Swapping side chains on a nanobody against a Fusobacterium DUF4878 protein

The target is a DUF4878 domain-containing protein from Fusobacterium, possibly just one domain of it: MKKIFILMILGIFLTSCSNIGKREEITLKEKESLIVLIEDIKNNLQKGETELLEKTLIPSIRNNFAKDEIQNINFSKVNIFNSKPKFLGERATNIVGFNVQSSTIYYEVEYQLKNEEWKIVKFKERRR

The starting binder is a nanobody of 112 residues: EVQLVESGGGLVQAGGSLRLSCVASGITLGDDPMAWYRQPPGNERDWVATIADGKTFYADSVKGRFTVSRDNAKNTLYLQMNSLEPEDTATYYCWDIQNDIWGQGTLVTVSS

Predicted structure:
């Protein structure tokens, strides 16, 4: 009884630990899901729809904006472009540019795969 | 070492044409977002054109007159400038946005 119970607890513990580790490699499907997400965010912004961007931002980033700052930007008049993401395990980085008329702002953006979803975990304006 | 080198600038009369080249070395441009900027005398750098995501984008002041393109076999970005106006006088720079690398610039002077 005690011997079988100890083995069951140990087996459960070992199985649980194997699911927590970070992966050095992600699947092609997981990489493609980021590319699709970026396109979906860009397309939604062009329609004046900010919800997907807001959900993709981690709370610490989202909380640094006043709630209406993102919603008040008129992205329909903005050209949005991006570089291909560069992947390192469950993280990725790219450049996202915003252009209106003769003004352009560029961001270096970091992404993290969390619970099968990509999140924006950092962005920094690339100043010129 | 990574470098971008612009060429093809010079003196041209209004209404004329020039083609600028930006040759990359030490990197492969591939599909990297690339841009042309210009700096008029005594002014800040202004955006001219961008090629990215299989698309091209232009400042309103050059739309219909300028064309950005690239030739990956030559690792070169181009700016074709037609119907040049004196207001197009500037130093023109190329930028690899992904790697944050600028060229040294090529001067374009458009005389009336």
């Amino acid at each position: 009884m005690k011997k079988i119970f100890i083995l069951m607890i140990l087996g459960i513990f070992l199985t649980s630990c194997s699911n927590i580790g970070k992966r050095e490699e992600i699947t092609l499907k997981e990489k493609e899901s980021l590319i699709v997400l970026i396109e979906d965010i860009k397309n939604n912004l062009q329609k004046g729809e900010t919800e997907l961007l807001e959900k993709t931002l981690i709370p610490s980033i989202r909380n640094n904006f006043a709630k209406d700052e993102i919603q008040n930007i008129n992205f329909s008049k903005v050209n949005i472009f991006n570089s291909k993401p560069k992947f390192l395990g469950e993280r990725a980085t790219n450049i996202v540019g915003f252009n209106v008329q003769s003004s352009t702002i560029y961001y270096e953006v970091e992404y993290q795969l969390k619970n099968e979803e990509w999140k924006i975990v950092k962005f920094k304006e690339r100043r010129r | 070492e990574v470098q971008l080198v612009e060429s093809g600038g010079g003196l041209v009369q209004a209404g004329g044409s020039l083609r600028l080249s930006c040759v990359a070395s030490g990197i492969t441009l591939g599909d990297d977002p690339m841009a042309w900027y210009r700096q008029p005398p005594g002014n800040e750098r202004d955006w001219v054109a961008t090629i990215a995501d299989g698309k091209t984008f232009y400042a309103d002041s050059v739309k219909g007159r300028f064309t950005v393109s690239r030739d990956n076999a030559k690792n070169t970005l181009y700016l074709q400038m037609n119907s040049l106006e004196p207001e197009d006088t500037a130093t023109y720079y190329c930028w690899d946005i992904q790697n944050d690398i600028w060229g040294q610039g090529t001067l374009v002077t458009v005389s009336s």

The site runs across target strands bearing Asn79, Phe81, Ile95 and Tyr106, and loops bearing Ser83, Lys84, Arg126 and Arg128. The nanobody's CDR1 and CDR2 loops lie around Phe81, while CDR3 and nearby framework residues reach Tyr106 and the arginines. Numbering is sequential along each chain, with no antibody scheme applied, and every swap is in the binder. All structures and binding changes here are computed predictions, not laboratory measurements.

Round 1. Phe57→Glu in CDR2 and Asn99→Ser in CDR3 give a predicted loss. Phe57 packs against target Asn79 and Phe81, whereas glutamate keeps only Phe81. Position 99 has little contact either way. Trading a ring for a charge beside an aromatic residue may be the cost, but the swaps are not separated.

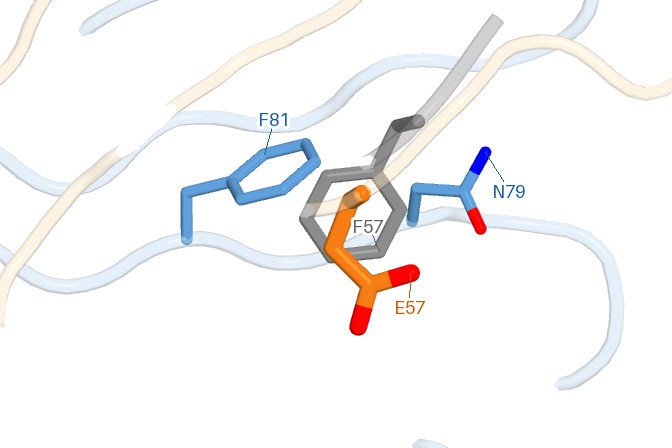
Phe57→Glu beside target Asn79 and Phe81, with the old side chain gray, the new one orange and target residues blue. These views use one predicted model apiece and draw its polar contacts as dashes; the text goes by what most predictions agree on, which may be fewer bonds.

Round 2. Trp95→Leu with Asp100→Gly, both in CDR3, is predicted to be harmless. Trp95 lies against target Tyr106, Arg126 and Arg128, but leucine only grazes Tyr106, and glycine gives up most of Asp100's contact with Arg126. That packing seems dispensable here, though with no gain the starting design stays.

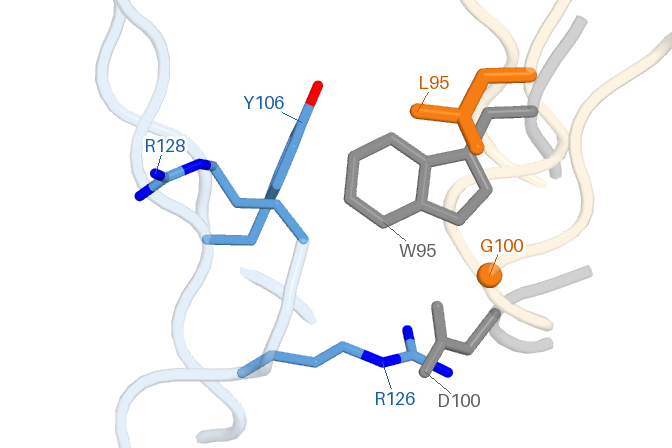
Trp95→Leu and Asp100→Gly with target Tyr106, Arg126 and Arg128.

Round 3. Asp53→Asn in CDR2 is predicted to boost binding. Aspartate forms a salt bridge with target Lys42 but also sits near the like charge of Glu39. Asparagine, similar in shape but neutral, packs on target Phe81 and hydrogen-bonds to the Asn82 backbone. Relief from repulsion and the new contacts probably outweigh the lost bridge. Binder Asp100 also gains a salt bridge with target Arg128. This becomes the best design so far.

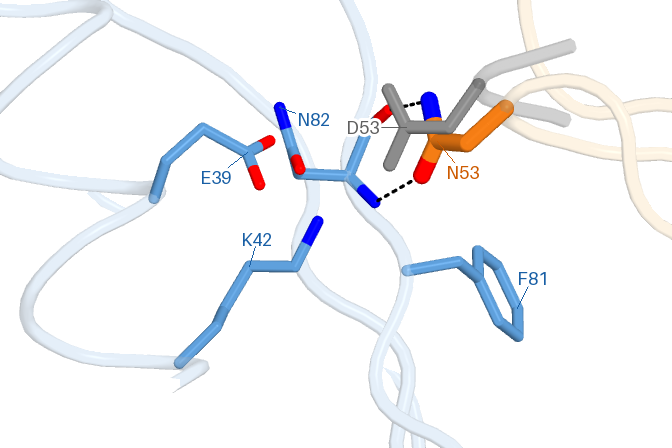
Asp53→Asn with target Glu39, Lys42, Phe81 and Asn82.

Round 4. Phe57→Tyr is predicted to be harmful. Tyrosine keeps the contact with target Asn79 but leaves Phe81, and binder Asp100 loses its bridge to target Arg128. The added hydroxyl may seat the ring differently.

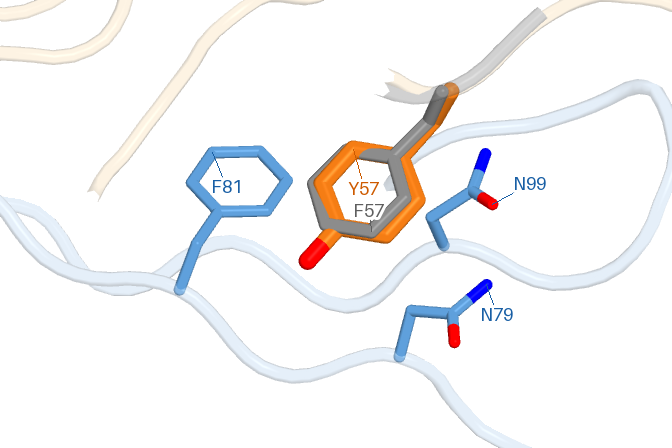
Phe57→Tyr with target Asn79, Phe81 and Asn99.

Round 5. Gln98→Asn in CDR3 brings a predicted loss. Glutamine hydrogen-bonds to target Ser83 and the Ile95 backbone and packs on Lys86. The shorter asparagine settles against Ser83 and Lys84, bonding to the Lys84 backbone, while binder Pro33 loses target Asn82 and Ser83. The new contacts apparently fail to repay the old.

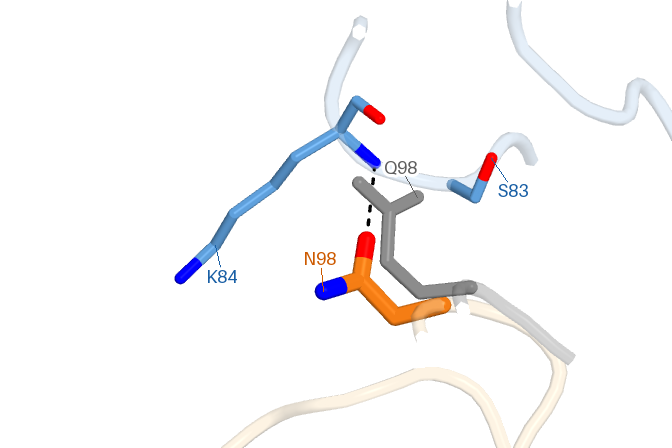
Gln98→Asn with target Ser83 and Lys84, the old binder laid onto the new pose.

Round 6. Together, Asn99→Ile and Asp100→Tyr are predicted to diminish binding. Binder Asn99's hydrogen bond to target Lys86 goes, as does Asp100's salt bridge to Arg128, although tyrosine still packs on Arg126. These less polar side chains may suit the positively charged patch poorly.

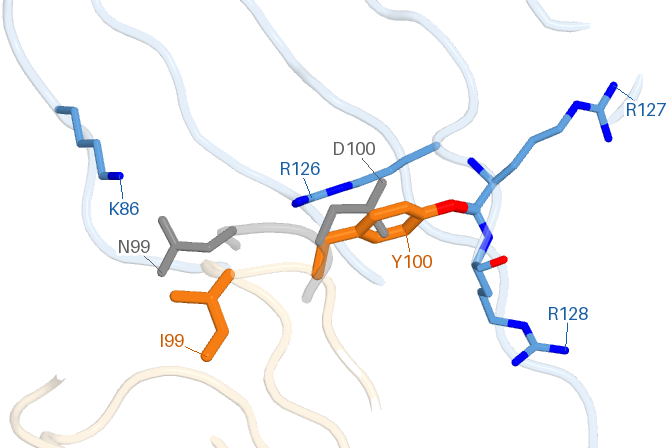
Asn99→Ile and Asp100→Tyr with target Lys86, Arg126, Arg127 and Arg128.

Round 7. Asp32→Leu in CDR1 with Gln98→Ser gives a large predicted loss. The model cannot place this binder reliably, so there are no new contacts to read. Leucine cannot make Asp32's hydrogen bond to the target's Lys84 backbone, and serine lacks Gln98's reach. Either could matter.

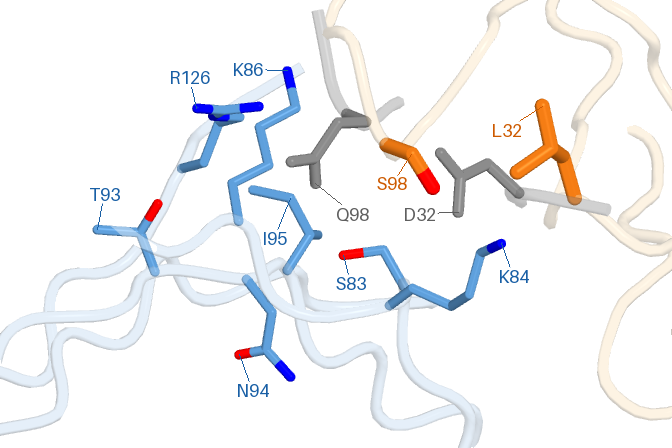
Asp32→Leu and Gln98→Ser with target Ser83, Lys84, Lys86, Thr93, Asn94, Ile95 and Arg126.

Round 8. Phe57→Trp with Gln98→Ser leaves predicted binding about level, and neither is kept. Tryptophan retains target Asn79 and Phe81 and adds a hydrogen bond to Asn79, while serine merely brushes Gln98's former partners Ser83 and Ile95. A gain may offset a loss, but serine's tolerance here casts suspicion on Leu32 in round 7.

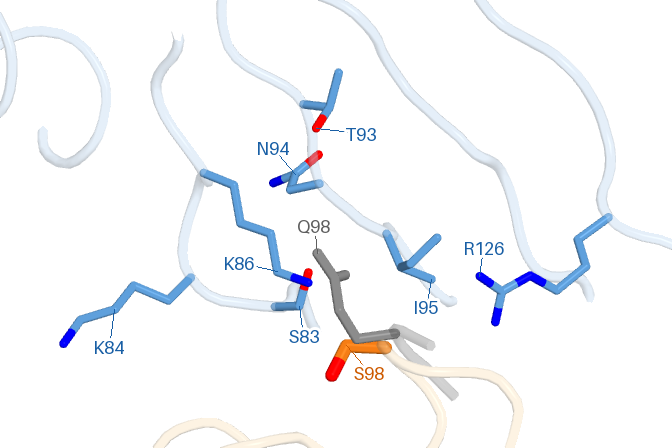
Gln98→Ser with target Ser83, Lys84, Lys86, Thr93, Asn94, Ile95 and Arg126.

Round 9. Asp32→Trp is predicted to be very harmful. No dependable arrangement of the complex emerges. A bulky ring replaces the small carboxylate that bonds to the target's Lys84 backbone, suggesting that this spot needs the bond, a compact side chain, or both.

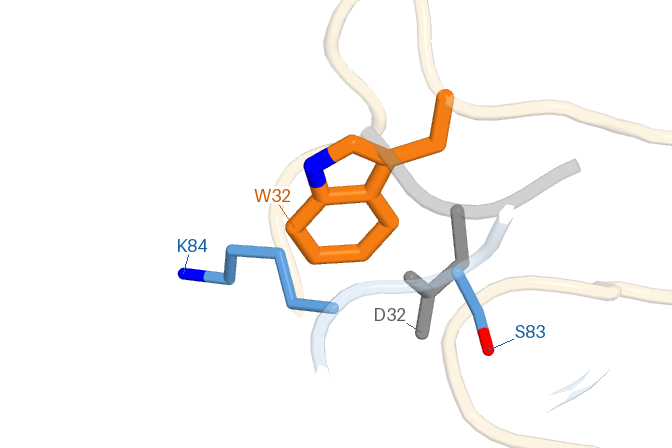
Asp32→Trp with target Ser83 and Lys84.

Round 10. A large predicted loss follows Asn53→Asp with Gln98→Phe. Aspartate returns to target Lys42 and the repulsive Glu39, giving up the Asn82 backbone bond. Phenylalanine packs on target Lys86, Thr93, Asn94 and Ile95 but cannot make glutamine's side-chain hydrogen bonds. Binder Pro33 also leaves target Phe81 and Asn82. Undoing round 3 probably explains part of the drop.

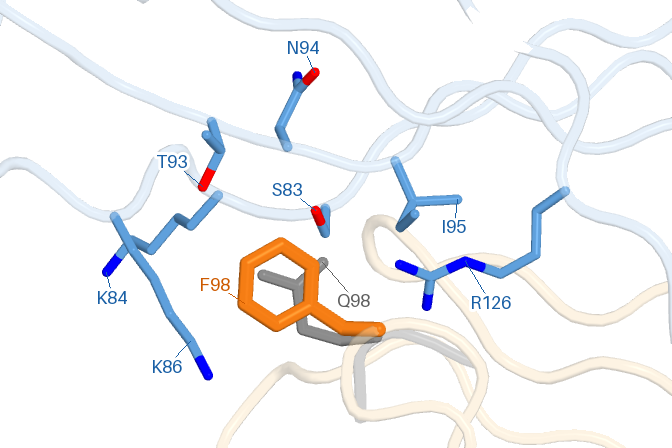
Gln98→Phe with target Ser83, Lys84, Lys86, Thr93, Asn94, Ile95 and Arg126.

Round 11. Thr50→Val and Ala59→Gly, both in CDR2, are predicted to be neutral and are set aside. Valine packs on target Phe81 as threonine does, so the hydroxyl seems unnecessary. Glycine gives up only a faint touch on target Ser102.

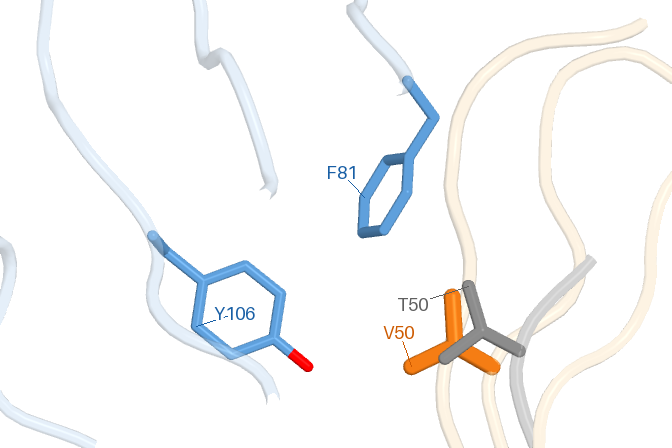
Thr50→Val with target Phe81 and Tyr106.

Round 12. Asn53→Leu with Tyr58→Trp in CDR2 is predicted to diminish binding sharply. Leucine touches target Asn82 but loses the backbone hydrogen bond and Phe81, and binder Pro33 lets go of both residues. Position 58 loses only a marginal contact with target Gln101, so the missing amide at 53 is the likelier cause.

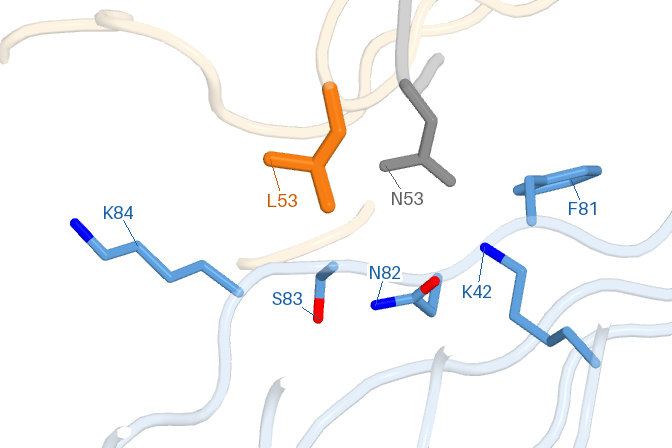
Asn53→Leu with target Lys42, Phe81, Asn82, Ser83 and Lys84.

Round 13. Pro33→Asp in CDR1 produces a large predicted loss. Proline rests on target Phe81, Asn82 and Ser83, while the aspartate variant has no trustworthy pose. The swap puts a charge beside an aromatic ring and removes a backbone constraint, and either could unsettle the fit.

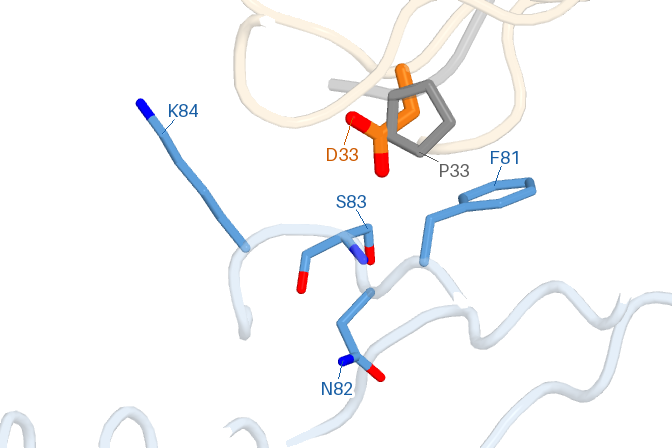
Pro33→Asp with target Phe81, Asn82, Ser83 and Lys84.

Round 14. Phe57→Asn with Tyr58→Trp is predicted to be harmful. Asparagine hydrogen-bonds to target Asn79 and touches target Asn99 but leaves Phe81, while position 58 still only skims Gln101. As in round 4, the lost Phe81 packing may go unrepaid.

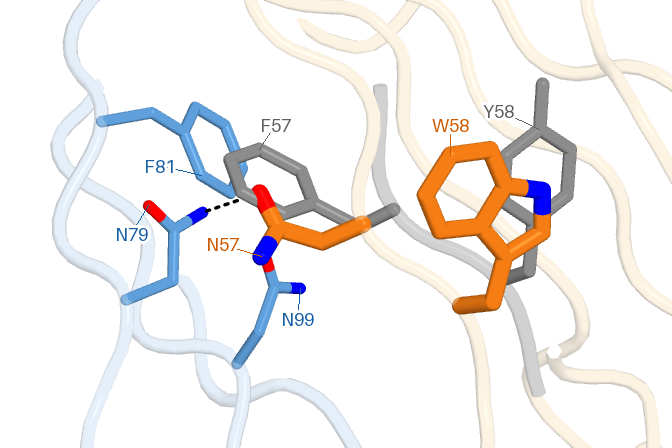
Phe57→Asn and Tyr58→Trp with target Asn79, Phe81 and Asn99.

Round 15. Asp32→Leu alone gives a large predicted loss. Again the binder cannot be placed with confidence, so this swap is enough to account for round 7. Both hydrophobic replacements of Asp32 remove its bond to the target's Lys84 backbone, which supports a need for a small polar group.

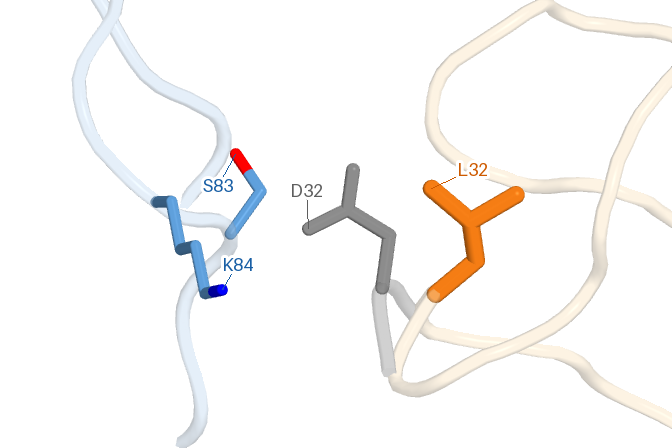
Asp32→Leu with target Ser83 and Lys84.

Round 16. Ile97→Leu and Asn99→Tyr in CDR3 are predicted to be harmless, and are not carried forward. Leucine keeps target Ile95 and Tyr106 and adds Phe81, though the backbone bond to Arg126 goes. Tyrosine loses the hydrogen bond to target Lys86, which therefore looks expendable.

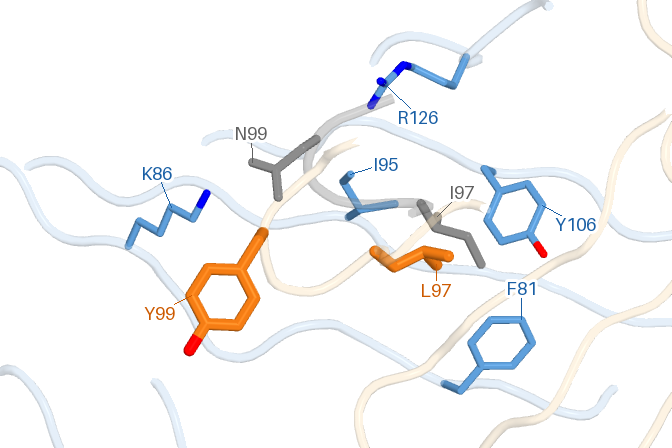
Ile97→Leu and Asn99→Tyr with target Phe81, Lys86, Ile95, Tyr106 and Arg126.

Round 17. Thr50→Leu with Gln98→Trp yields a predicted gain. The binder shifts on the target. Leucine keeps target Phe81 and reaches target Asn99. Tryptophan gives up glutamine's hydrogen bonds and lies against target Ser83 and Lys84, with its backbone bonded to that of Lys84. Binder Asn53 now bonds to target Asn79 and the Ile80 backbone. Larger nonpolar surfaces may stabilize this new seating, but neither swap can be credited alone. Both enter the best design so far.

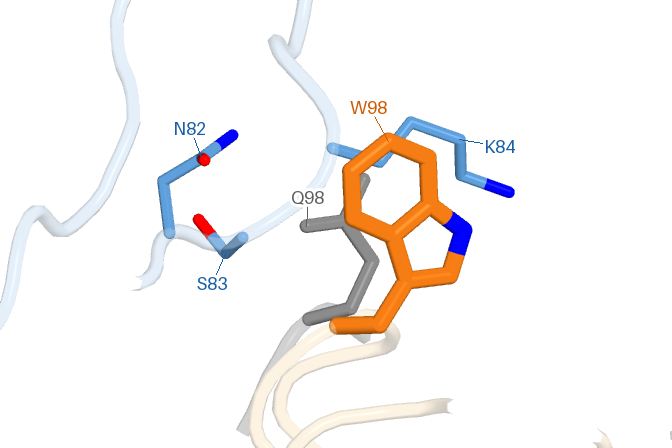
Gln98→Trp with target Asn82, Ser83 and Lys84, the old binder laid onto the new pose.

Round 18. Asp100→Trp is predicted to diminish binding greatly. In the shifted pose, Asp100 forms salt bridges with target Lys86 and Arg126 and packs on Ile95. With tryptophan, no reliable pose is found. Since glycine was tolerated in round 2, bulk may matter as well as charge, or the shift may have made the charge more important.

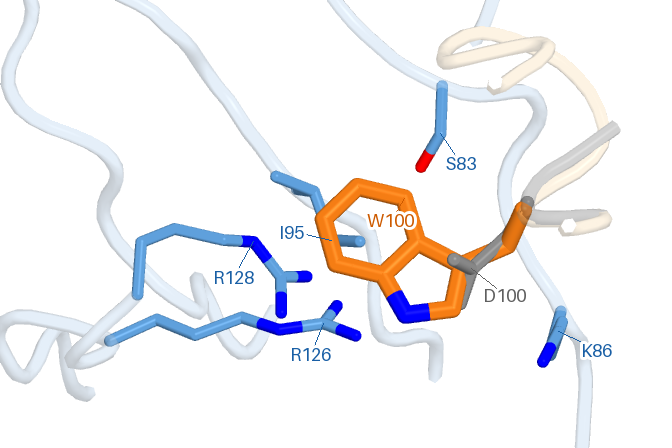
Asp100→Trp with target Ser83, Lys86, Ile95, Arg126 and Arg128, the variant laid onto the earlier design's pose.

Round 19. Leu50→Ile with Phe57→Ser is predicted to be helpful. Isoleucine keeps target Phe81 and trades target Asn99 for Thr104. Phe57, which since the shift packs on target Asn79, Asn99 and Gln101 rather than Phe81, gives way to a serine that hydrogen-bonds to target Asn99 and the Gln101 backbone. The backbones of binder Ala52 and Tyr58 gain bonds to target Asn79 and Ser102. A small side chain may let CDR2 draw closer, though the swaps are not tested apart. Both are kept.

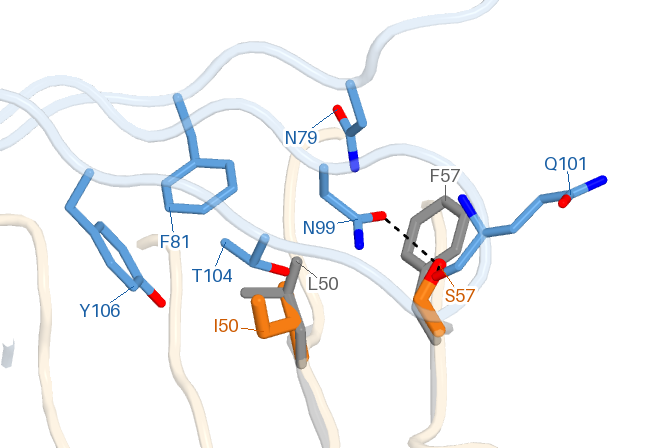
Leu50→Ile and Phe57→Ser with target Asn79, Phe81, Asn99, Gln101, Thr104 and Tyr106.

The best design overall carries Thr50→Ile, Asp53→Asn, Phe57→Ser and Gln98→Trp. It has a confidently modelled interface and a large predicted gain over the start: EVQLVESGGGLVQAGGSLRLSCVASGITLGDDPMAWYRQPPGNERDWVAIIANGKTSYADSVKGRFTVSRDNAKNTLYLQMNSLEPEDTATYYCWDIWNDIWGQGTLVTVSS

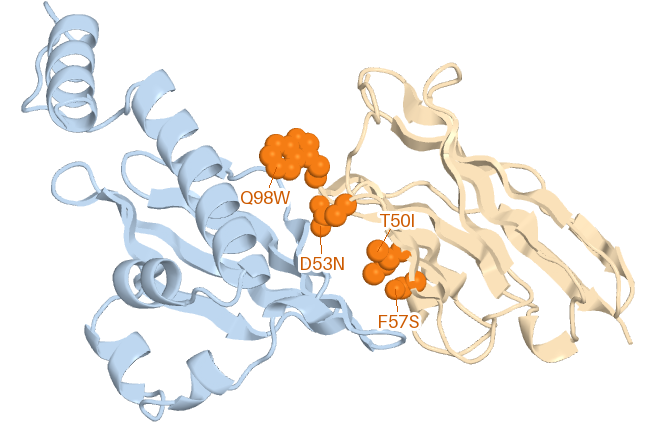
The final complex, with the target pale blue, the binder pale orange and side chains that differ from the start as orange spheres.

The predictions favor a binder that surrounds target Phe81 with nonpolar side chains, here Pro33, Ile50, Ala52 and Ile97, and makes hydrogen bonds around that patch. Position 53 does best with a neutral amide, which reaches target Asn79 and the Ile80 backbone. Trp98, alongside a hydrophobic residue at 50, suits the target's Ser83–Lys84 loop. Position 57 depends on the pose: phenylalanine or tryptophan serves while it faces Phe81, and serine, paired with Ile50, once it faces target Asn99 and Gln101. Binder Asp100 supplies a negative charge for target Lys86, and framework Tyr37 and Asp46 meet target Tyr106 and Arg128.

The predictions argue against hydrophobic replacements for Asp32, aspartate in place of Pro33, an acid at 53 near target Glu39, and a bulky aromatic at 100. Leucine at 53 is also suspect, though it is tried only alongside another swap.